Mutations in a nanobody against Rpo7

The target was Rpo7, a subunit of the DNA-directed RNA polymerase of the archaeal order Sulfolobales. Its site comprised several strands, a short helix and neighbouring loops. All structures and all changes in binding described here were computational estimates, not measurements.

Target sequence: MFKLVRAKGIVRIPPEYFGQSVDEIAIKILRQEYQEKLIKDIGVVLGIVNAKASEEGFIIFGDGATYHEVEFDMLVYTPIIHEVIEGEVSQVDNYGVYVNMGPVDGLVHISQITDDNLKFDSNRGILIGEKSKKSIQKGDRVRAMIISASMSSGRLPRIALTMKQPYLGKIEWINQEIAKASK

Starting nanobody: QVQLVESGGGLVQAGGSLRLSCAASRRDSNLYVMAWFRQAPGKEREFVAKIIAIDGKTTYGDSVKGRFTISRDKGKNTVYLQMDSLKPEDTAVYYCAADEFPDTDTDPDDYEYWGQGTQVTVSS

Here is the predicted structure of the unmutated complex.
């Protein structure tokens, strides 16, 4: 889920930046502080799109920097547990598939794709069901559900997905099952 | 939520051997990797060994290469650490760790799931 989040805060502007636009420096400092970080209850900050800092700063005893109140907008992605997403398979490996969700990729572990036993064909880069002979490969459209998202120091969040629920999986498979049920 | 339970720790003479076990409490395993770390008093956690669940590839820390062996029992969702030629320097609390994602390496912060630890003491 993408959001634009309006926030307020205080930025510390060191003396080395004096004489520059306060707004431009504030954006730079805010990007260093927030960009690509997971913020609890908000999500993953993808960027700082603007900032308006107060022209009047204040000082704290013993610190040569000025402190400015700032209003700013953050572009945020919020992974919602149990949210259904549709995306494209970006990578296939022996342990599962990655799905491009837009701003981030999610992992569908091989045990979460189908109830069938899947075999990895390294020559073709695909997973194939032993019983069903159904396959999944890079470029396939899939529907999956978010089952976990974990915080990772210095990394984007790790999102785990499942396709092992009704109406989830490769879109082709879902359409085939719907067609069968309507007959 | 995966819970990891270590066992097999204890007191052993230098030059001796010990085998640690780690069992996952949940059977439905999305685990990509299982690993052992150790922490001596006053030191940071040190990487010991890891094993990749799907293909069995192993990696060892330099201080244990050639003496320790990590292995996995697929049927019981259990990982083992065979420790041979033990030295007093191997004295530590040994932790089992696991993660679901392939971008895990030797950094403890890469691992989501941790056991409570088991004490290994090697006397001289």
């Amino acid at each position: 889920m993408f959001k634009l989040v309006r926030a307020k805060g205080i930025v510390r502007i060191p003396p080395e930046y004096f004489g520059q636009s306060v707004d431009e420096i504030a954006i730079k400092i805010l990007r260093q502080e927030y960009q690509e970080k997971l913020i609890k209850d908000i999500g993953v900050v993808l960027g700082i799109v603007n900032a308006k800092a107060s022209e009047e700063g204040f000082i704290i005893f013993g610190d040569g920097a000025t402190y400015h109140e700032v209003e700013f907008d953050m572009l945020v992605y919020t992974p919602i547990i149990h949210e259904v997403i549709e995306g494209e398979v970006s990578q296939v490996d022996n342990y599962g598939v990655y799905v491009n969700m837009g701003p981030v990729d999610g992992l569908v572990h091989i045990s979460q794709i189908t109830d069938d036993n899947l075999k990895f064909d390294s020559n073709r880069g695909i997973l194939i069901g032993e019983k069903s002979k159904k396959s999944i490969q890079k470029g396939d459209r899939v529907r999956a559900m978010i089952i976990s998202a974990s915080m990772s120091s210095g990394r984007l969040p790790r999102i785990a997905l499942t396709m092992k629920q009704p109406y989830l999986g490769k879109i082709e498979w879902i359409n085939q099952e719907i067609a069968k049920a309507s007959k | 939520q995966v819970q990891l339970v270590e066992s097999g720790g204890g007191l052993v003479q230098a030059g001796g051997s010990l085998r640690l076990s780690c069992a996952a409490s949940r059977r439905d395993s999305n685990l990509y990797v299982m690993a052992w770390f150790r922490q001596a008093p006053g030191k940071e956690r040190e990487f010991v060994a890891k094993i990749i669940a799907i293909d069995g590839k192993t990696t060892y820390g330099d201080s244990v290469k050639g003496r320790f062996t990590i292995s996995r029992d697929k049927g019981k969702n259990t990982v083992y650490l065979q420790m041979d030629s033990l030295k007093p320097e191997d004295t530590a609390v040994y932790y089992c760790a696991a993660d679901e994602f392939p971008d895990t390496d030797t950094d403890p912060d890469d691992y989501e799931y941790w056991g409570q630890g088991t004490q290994v003491t090697v006397s001289s």

Residues were numbered sequentially along each chain, not by an antibody scheme, and mutations always refer to the binder. The starting design was the first baseline. Its CDR3 placed Phe101 against target Leu107, Arg158, Ile159 and Ala160, while Asp99, Asp103 and Asp110 supplied salt bridges to target Arg155 and Arg158. CDR1 and CDR2 met the target around Asn94, Tyr95 and His109.

Mutant 1. I54G, T104S and E112D together reduced predicted binding. Binder Ile54 had rested on target Asn94, while Thr104 and Glu112 had grazed target Arg158 and Ser150, respectively. All three side chains shrank, which may have cost contact, but no reliable complex emerged to show this.

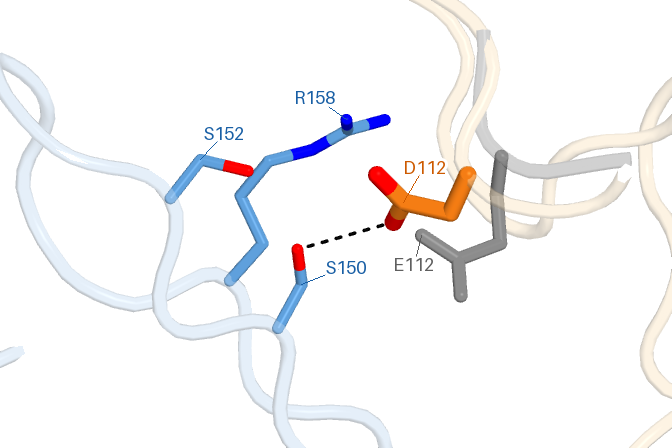
E112D near target Ser150, Ser152 and Arg158, with the old side chain in gray, the new in orange and target residues in blue. These views use one predicted model apiece and draw its polar contacts as dashes; a bond that most other predictions lack is treated as absent in the text.

Mutant 2. After Y32T, F101I and D110E, predicted affinity fell sharply, and the binder could not be placed with confidence. Two rings were gone: Tyr32 from target Tyr95, and Phe101 from the patch around target Ile159. Glu110 kept its charge, but its extra length may have upset the bonds Asp110 had made to target Arg155 and Arg158.

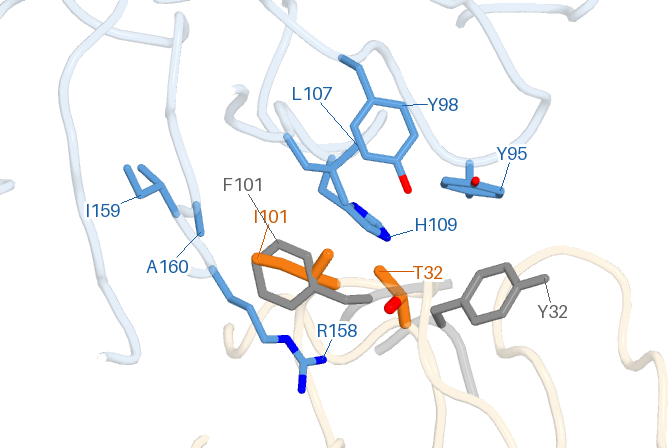
F101I and Y32T with target Tyr95, Leu107, Arg158, Ile159 and Ala160.

Mutant 3. Under N30S, I54L and T104S, the modelled interaction was disfavoured. Binder Ser30 still touched target His109 but lacked Asn30's hydrogen bond to target Ser111. Leu54 added contact with target Tyr95, and Ser104 hydrogen-bonded to target Arg158. The lost bond was a possible cause, though it was not tested separately.

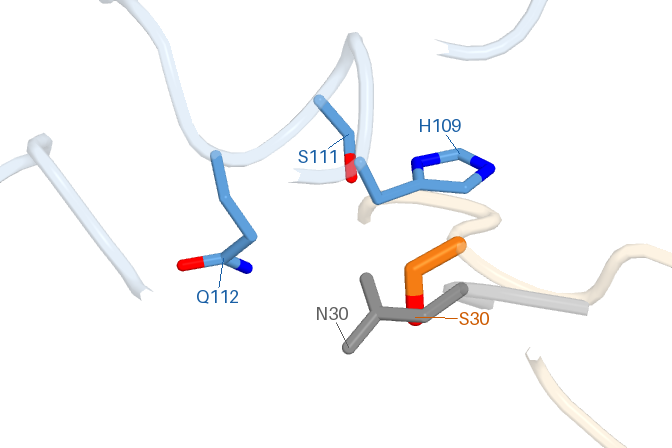
N30S beside target His109, Ser111 and Gln112.

Mutant 4. When the binder took on D99S, the result was a predicted improvement. This CDR3 position gave up its salt bridge and only brushed target Arg158, but binder Glu112 now paired with that arginine and Thr104 hydrogen-bonded to it. Removing one acid from a crowded group may have let better-placed partners reach it. This mutant became the baseline.

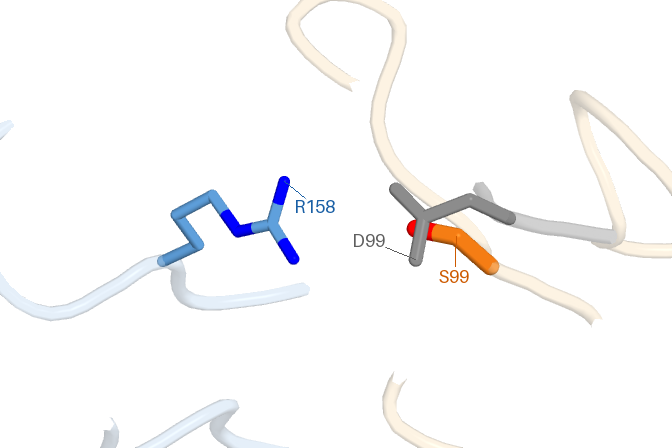
D99S beside target Arg158.

Mutant 5. A53L, I54L and D109E improved computed binding. In CDR2, position 53 still had no steady target contact, and Leu54 lay against target Asn94 and Tyr95, as Ile54 had in the baseline. In CDR3, Glu109 preserved a backbone hydrogen bond with target Ser152. These contacts did not explain the gain. All three mutations were carried forward.

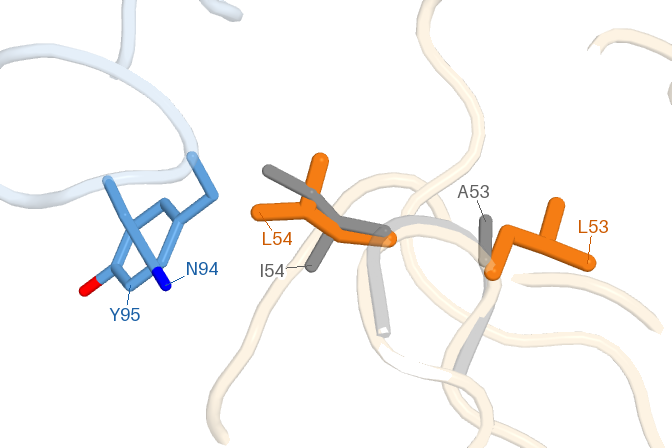
I54L and A53L with target Asn94 and Tyr95.

Mutant 6. Following N30A, L31T and Y32W in CDR1, predicted affinity dropped steeply. Ala30 still met target His109, Thr31 skimmed it as Leu31 had, and Trp32 stayed on target Tyr95. Binder Leu54 lost contact with target Asn94. The bulkier indole may have shifted the loops, but so small a contact change hardly accounted for the drop.

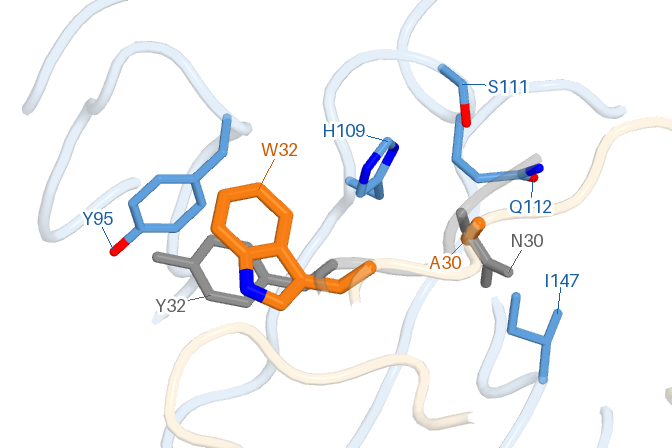
N30A and Y32W with target Tyr95, His109 and Ser111.

Mutant 7. With S99R, D103L and E109Y, interaction was predicted to be strongly disfavoured, and no dependable pose was found. Leu103 could not replace Asp103's salt bridges to target Arg155 and Arg158, and Arg99 brought a like charge near the latter. Tyr109 added bulk by target Ser152. Poorer charge matching was a plausible cause.

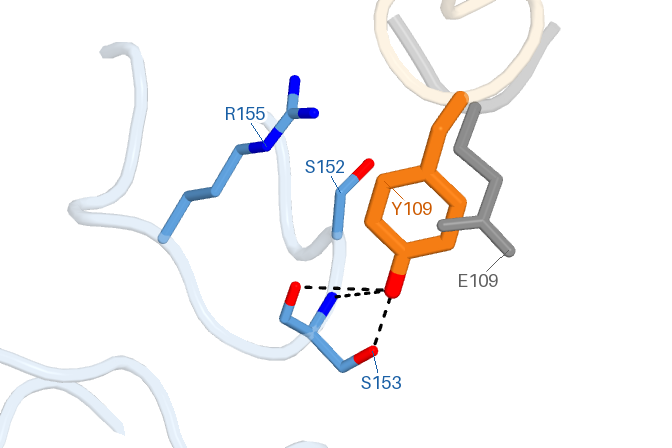
E109Y near target Ser152, Ser153 and Arg155.

Mutant 8. Introducing Y32V, D103W and T104Y brought a large predicted loss of binding and left the complex uncertain. Val32 removed the ring beside target Tyr95. In CDR3, large aromatics replaced Asp103 and Thr104, both polar partners of target Arg158, and probably fitted poorly there.

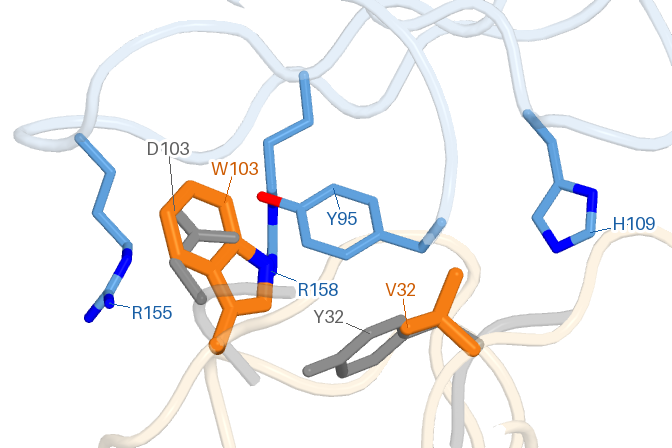
D103W and Y32V with target Tyr95, His109, Arg155 and Arg158.

Mutant 9. S99D, F101V and D103R greatly reduced computed binding, with no trustworthy pose. Asp99 reversed the earlier gain-giving mutation, Val101 offered less surface than phenylalanine to the target strands, and Arg103 put a positive charge where an acid had paired with two target arginines. Any of these could have contributed.

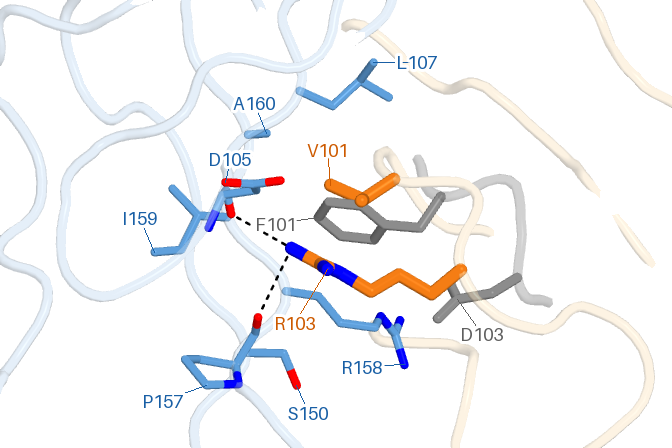
F101V and D103R with target Leu107, Arg158, Ile159 and Ala160.

Mutant 10. After F101H alone, predicted affinity decreased sharply and the pose became unreliable. Binder Phe101 had covered target Leu107, Arg158, Ile159 and Ala160. Histidine kept a flat ring, but a smaller and more polar one, suggesting that this largely nonpolar patch needed phenylalanine's size and hydrophobicity.

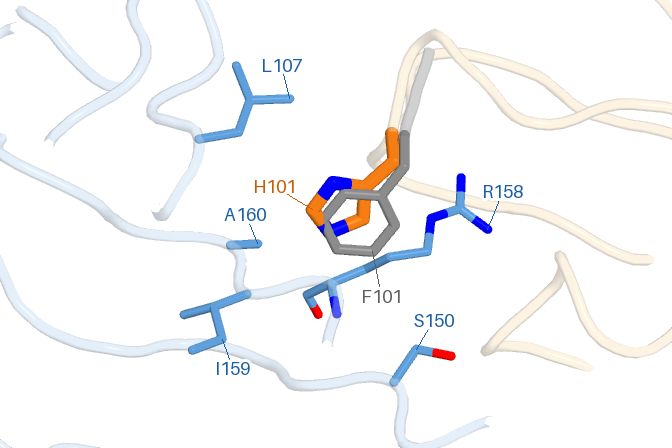
F101H with target Leu107, Ser150, Arg158, Ile159 and Ala160.

Mutant 11. Under N30P, E100N and T104S, the modelled interaction was favoured. Binder Pro30 extended its contacts from target His109 to Gln112 and Ile147. Asn100 kept the hydrogen bond to target Ser148 and reached Ala160, while Ser104 retained the bond to target Arg158. Binder Tyr32 gained packing against target Leu107 and His109 and a hydrogen bond to the Tyr95 backbone, although Leu54 left target Asn94. Proline may have steadied CDR1, but its share was not isolated. This mutant became the baseline.

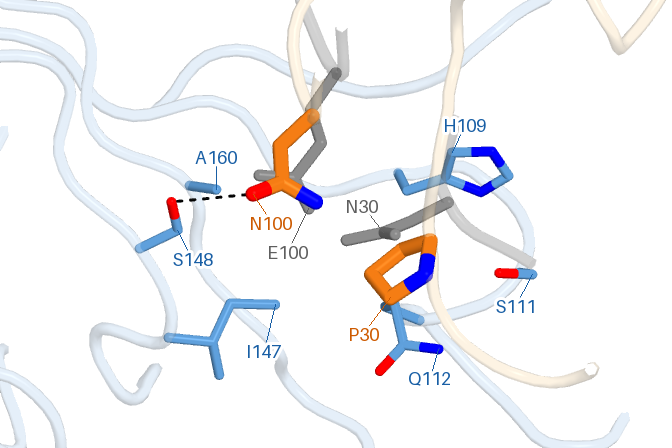
N30P and E100N with target His109, Gln112, Ile147, Ser148 and Ala160.

Mutant 12. Taking on D28S, L54T and E112D led to a predicted loss of binding. Ser28 gave up a faint contact with target Gln112, and Thr54 stayed on target Tyr95. Asp112 kept the salt bridge to target Arg158 and added a hydrogen bond to Ser150. Binder Ser29 replaced Pro30 against target Ile147, and Asn100 left target Ala160. These packing shifts may have outweighed the extra bond.

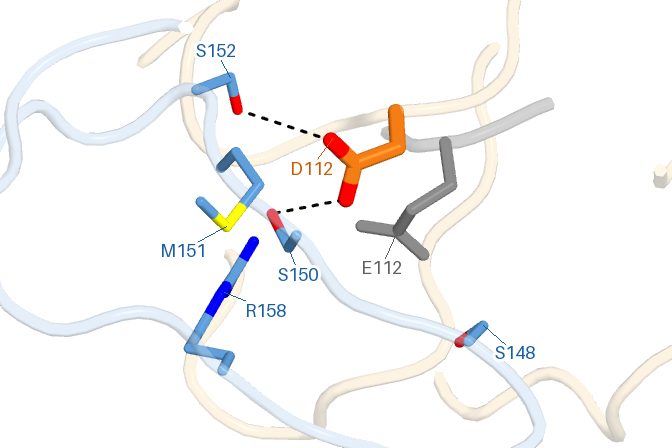
E112D with target Ser148, Ser150, Ser152 and Arg158.

Mutant 13. V33I did essentially nothing to predicted binding. Neither side chain at this CDR1 position touched the target consistently, so the additional carbon presumably had little to act on. The baseline kept Val33.

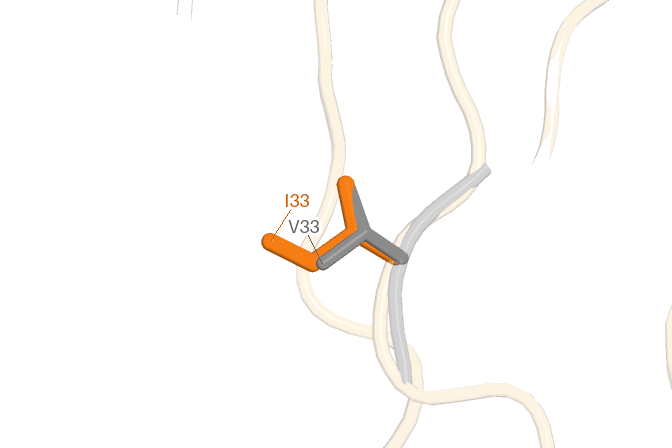
V33I, with no target residue close enough to be drawn.

Mutant 14. Following P30S, S99I and D107E, computed affinity fell a long way, and no convincing complex was obtained. Ser30 removed the proline ring from target His109, Gln112 and Ile147, while Ile99 put a branched hydrocarbon near the charged target Arg158. Both seemed likelier causes than the change at binder Asp107, which had made no steady contact.

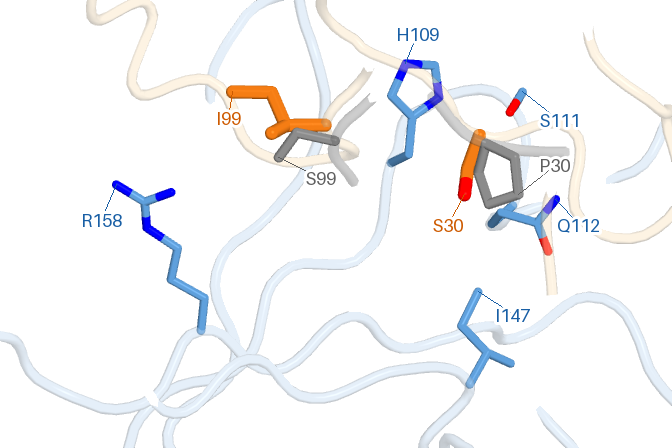
P30S and S99I with target His109, Gln112, Ile147 and Arg158.

Mutant 15. With Y32V, F101Q and S104W, the modelled interaction was heavily disfavoured and the binder's placement was uncertain. Valine could not reproduce Tyr32's hydrogen bond, glutamine was polar where Phe101 had been hydrophobic, and tryptophan was far larger than the serine bonded to target Arg158. Their effects could not be separated.

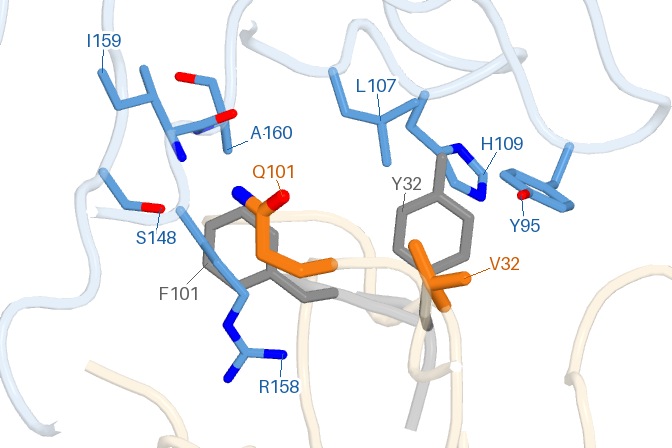
F101Q and Y32V with target Tyr95, Leu107, His109, Ile159 and Ala160.

Mutant 16. Adopting L31R, F101M and Y113F produced a large predicted loss. Arg31 remained peripheral to target His109. Met101 still lay on target Arg158, Ile159 and Ala160, exchanging Ser150 for Leu107. Phe113, lacking the hydroxyl, lost its hydrogen bond to target Ser148. Binder Asn100 left target Ala160, while Leu54 regained target Asn94. The missing bond and the flexible chain in place of a ring were both plausible causes.

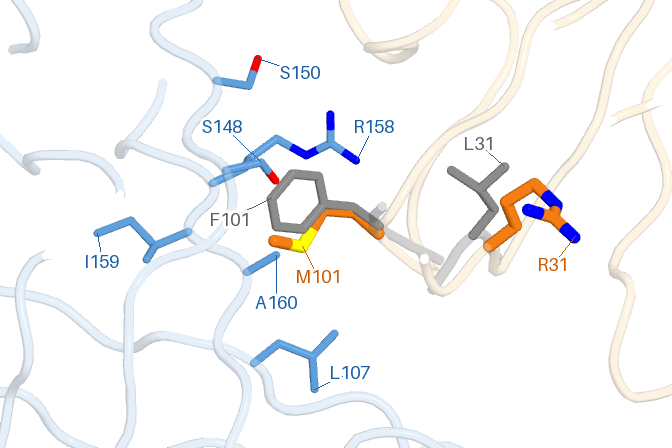
F101M and L31R with target Leu107, Ser150, Arg158, Ile159 and Ala160.

Mutant 17. P30N, L54G and E109D reduced predicted binding. Asn30 kept target His109 and Gln112 but lost Ile147, and Gly54 had no side chain to offer target Tyr95. Asp109 made a backbone hydrogen bond with target Ser152, where Glu109 had been only loosely engaged. That apparently did not repay the lost packing.

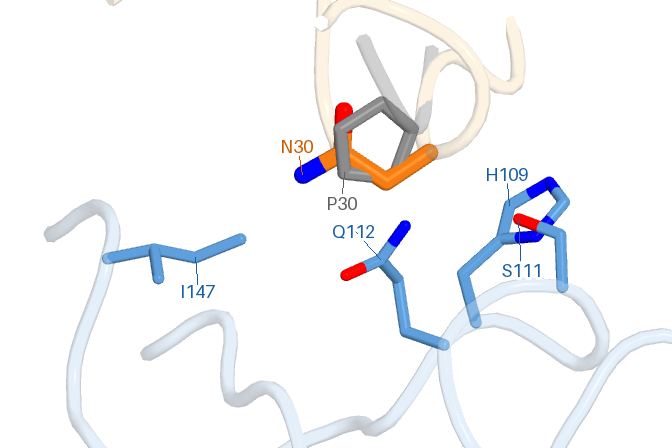
P30N with target His109, Ser111, Gln112 and Ile147.

The best design was mutant 11, carrying N30P, A53L, I54L, D99S, E100N, T104S and D109E. It had a confidently modelled interface and was predicted to bind far better than the start.

Final nanobody: QVQLVESGGGLVQAGGSLRLSCAASRRDSPLYVMAWFRQAPGKEREFVAKIILLDGKTTYGDSVKGRFTISRDKGKNTVYLQMDSLKPEDTAVYYCAASNFPDSDTDPEDYEYWGQGTQVTVSS

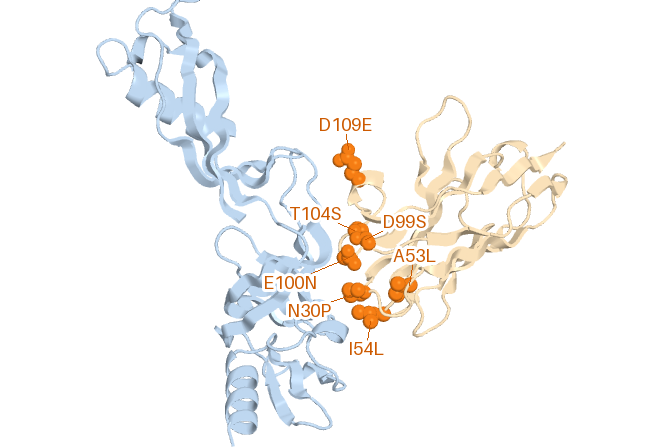
The final complex, with the target in pale blue, the binder in pale orange and side chains that differ from the start as orange spheres.

Against this target, the predictions favoured a hydrophobic aromatic ring at binder position 101, lying over target Arg158, Ile159 and Ala160. Every mutant that replaced Phe101 fared far worse, though only histidine was tried alone. They also favoured well-placed acids over simply more acids: Asp103 and Glu112 paired with target Arg158 and Asp110 with Arg155, while serine did better than aspartate at 99.

Around this core, the favoured design packed Tyr32, Leu54 and Pro102 against target Tyr95, and Pro30 against target His109, Gln112 and Ile147. Ser104 hydrogen-bonded to target Arg158, and Asn100 and Tyr113 to target Ser148. The predictions argued against replacing Tyr32, removing the acid at 103, placing bulky or positive side chains near the target arginines, and trimming position 54 to glycine, although each of these cautions rested on combined mutations.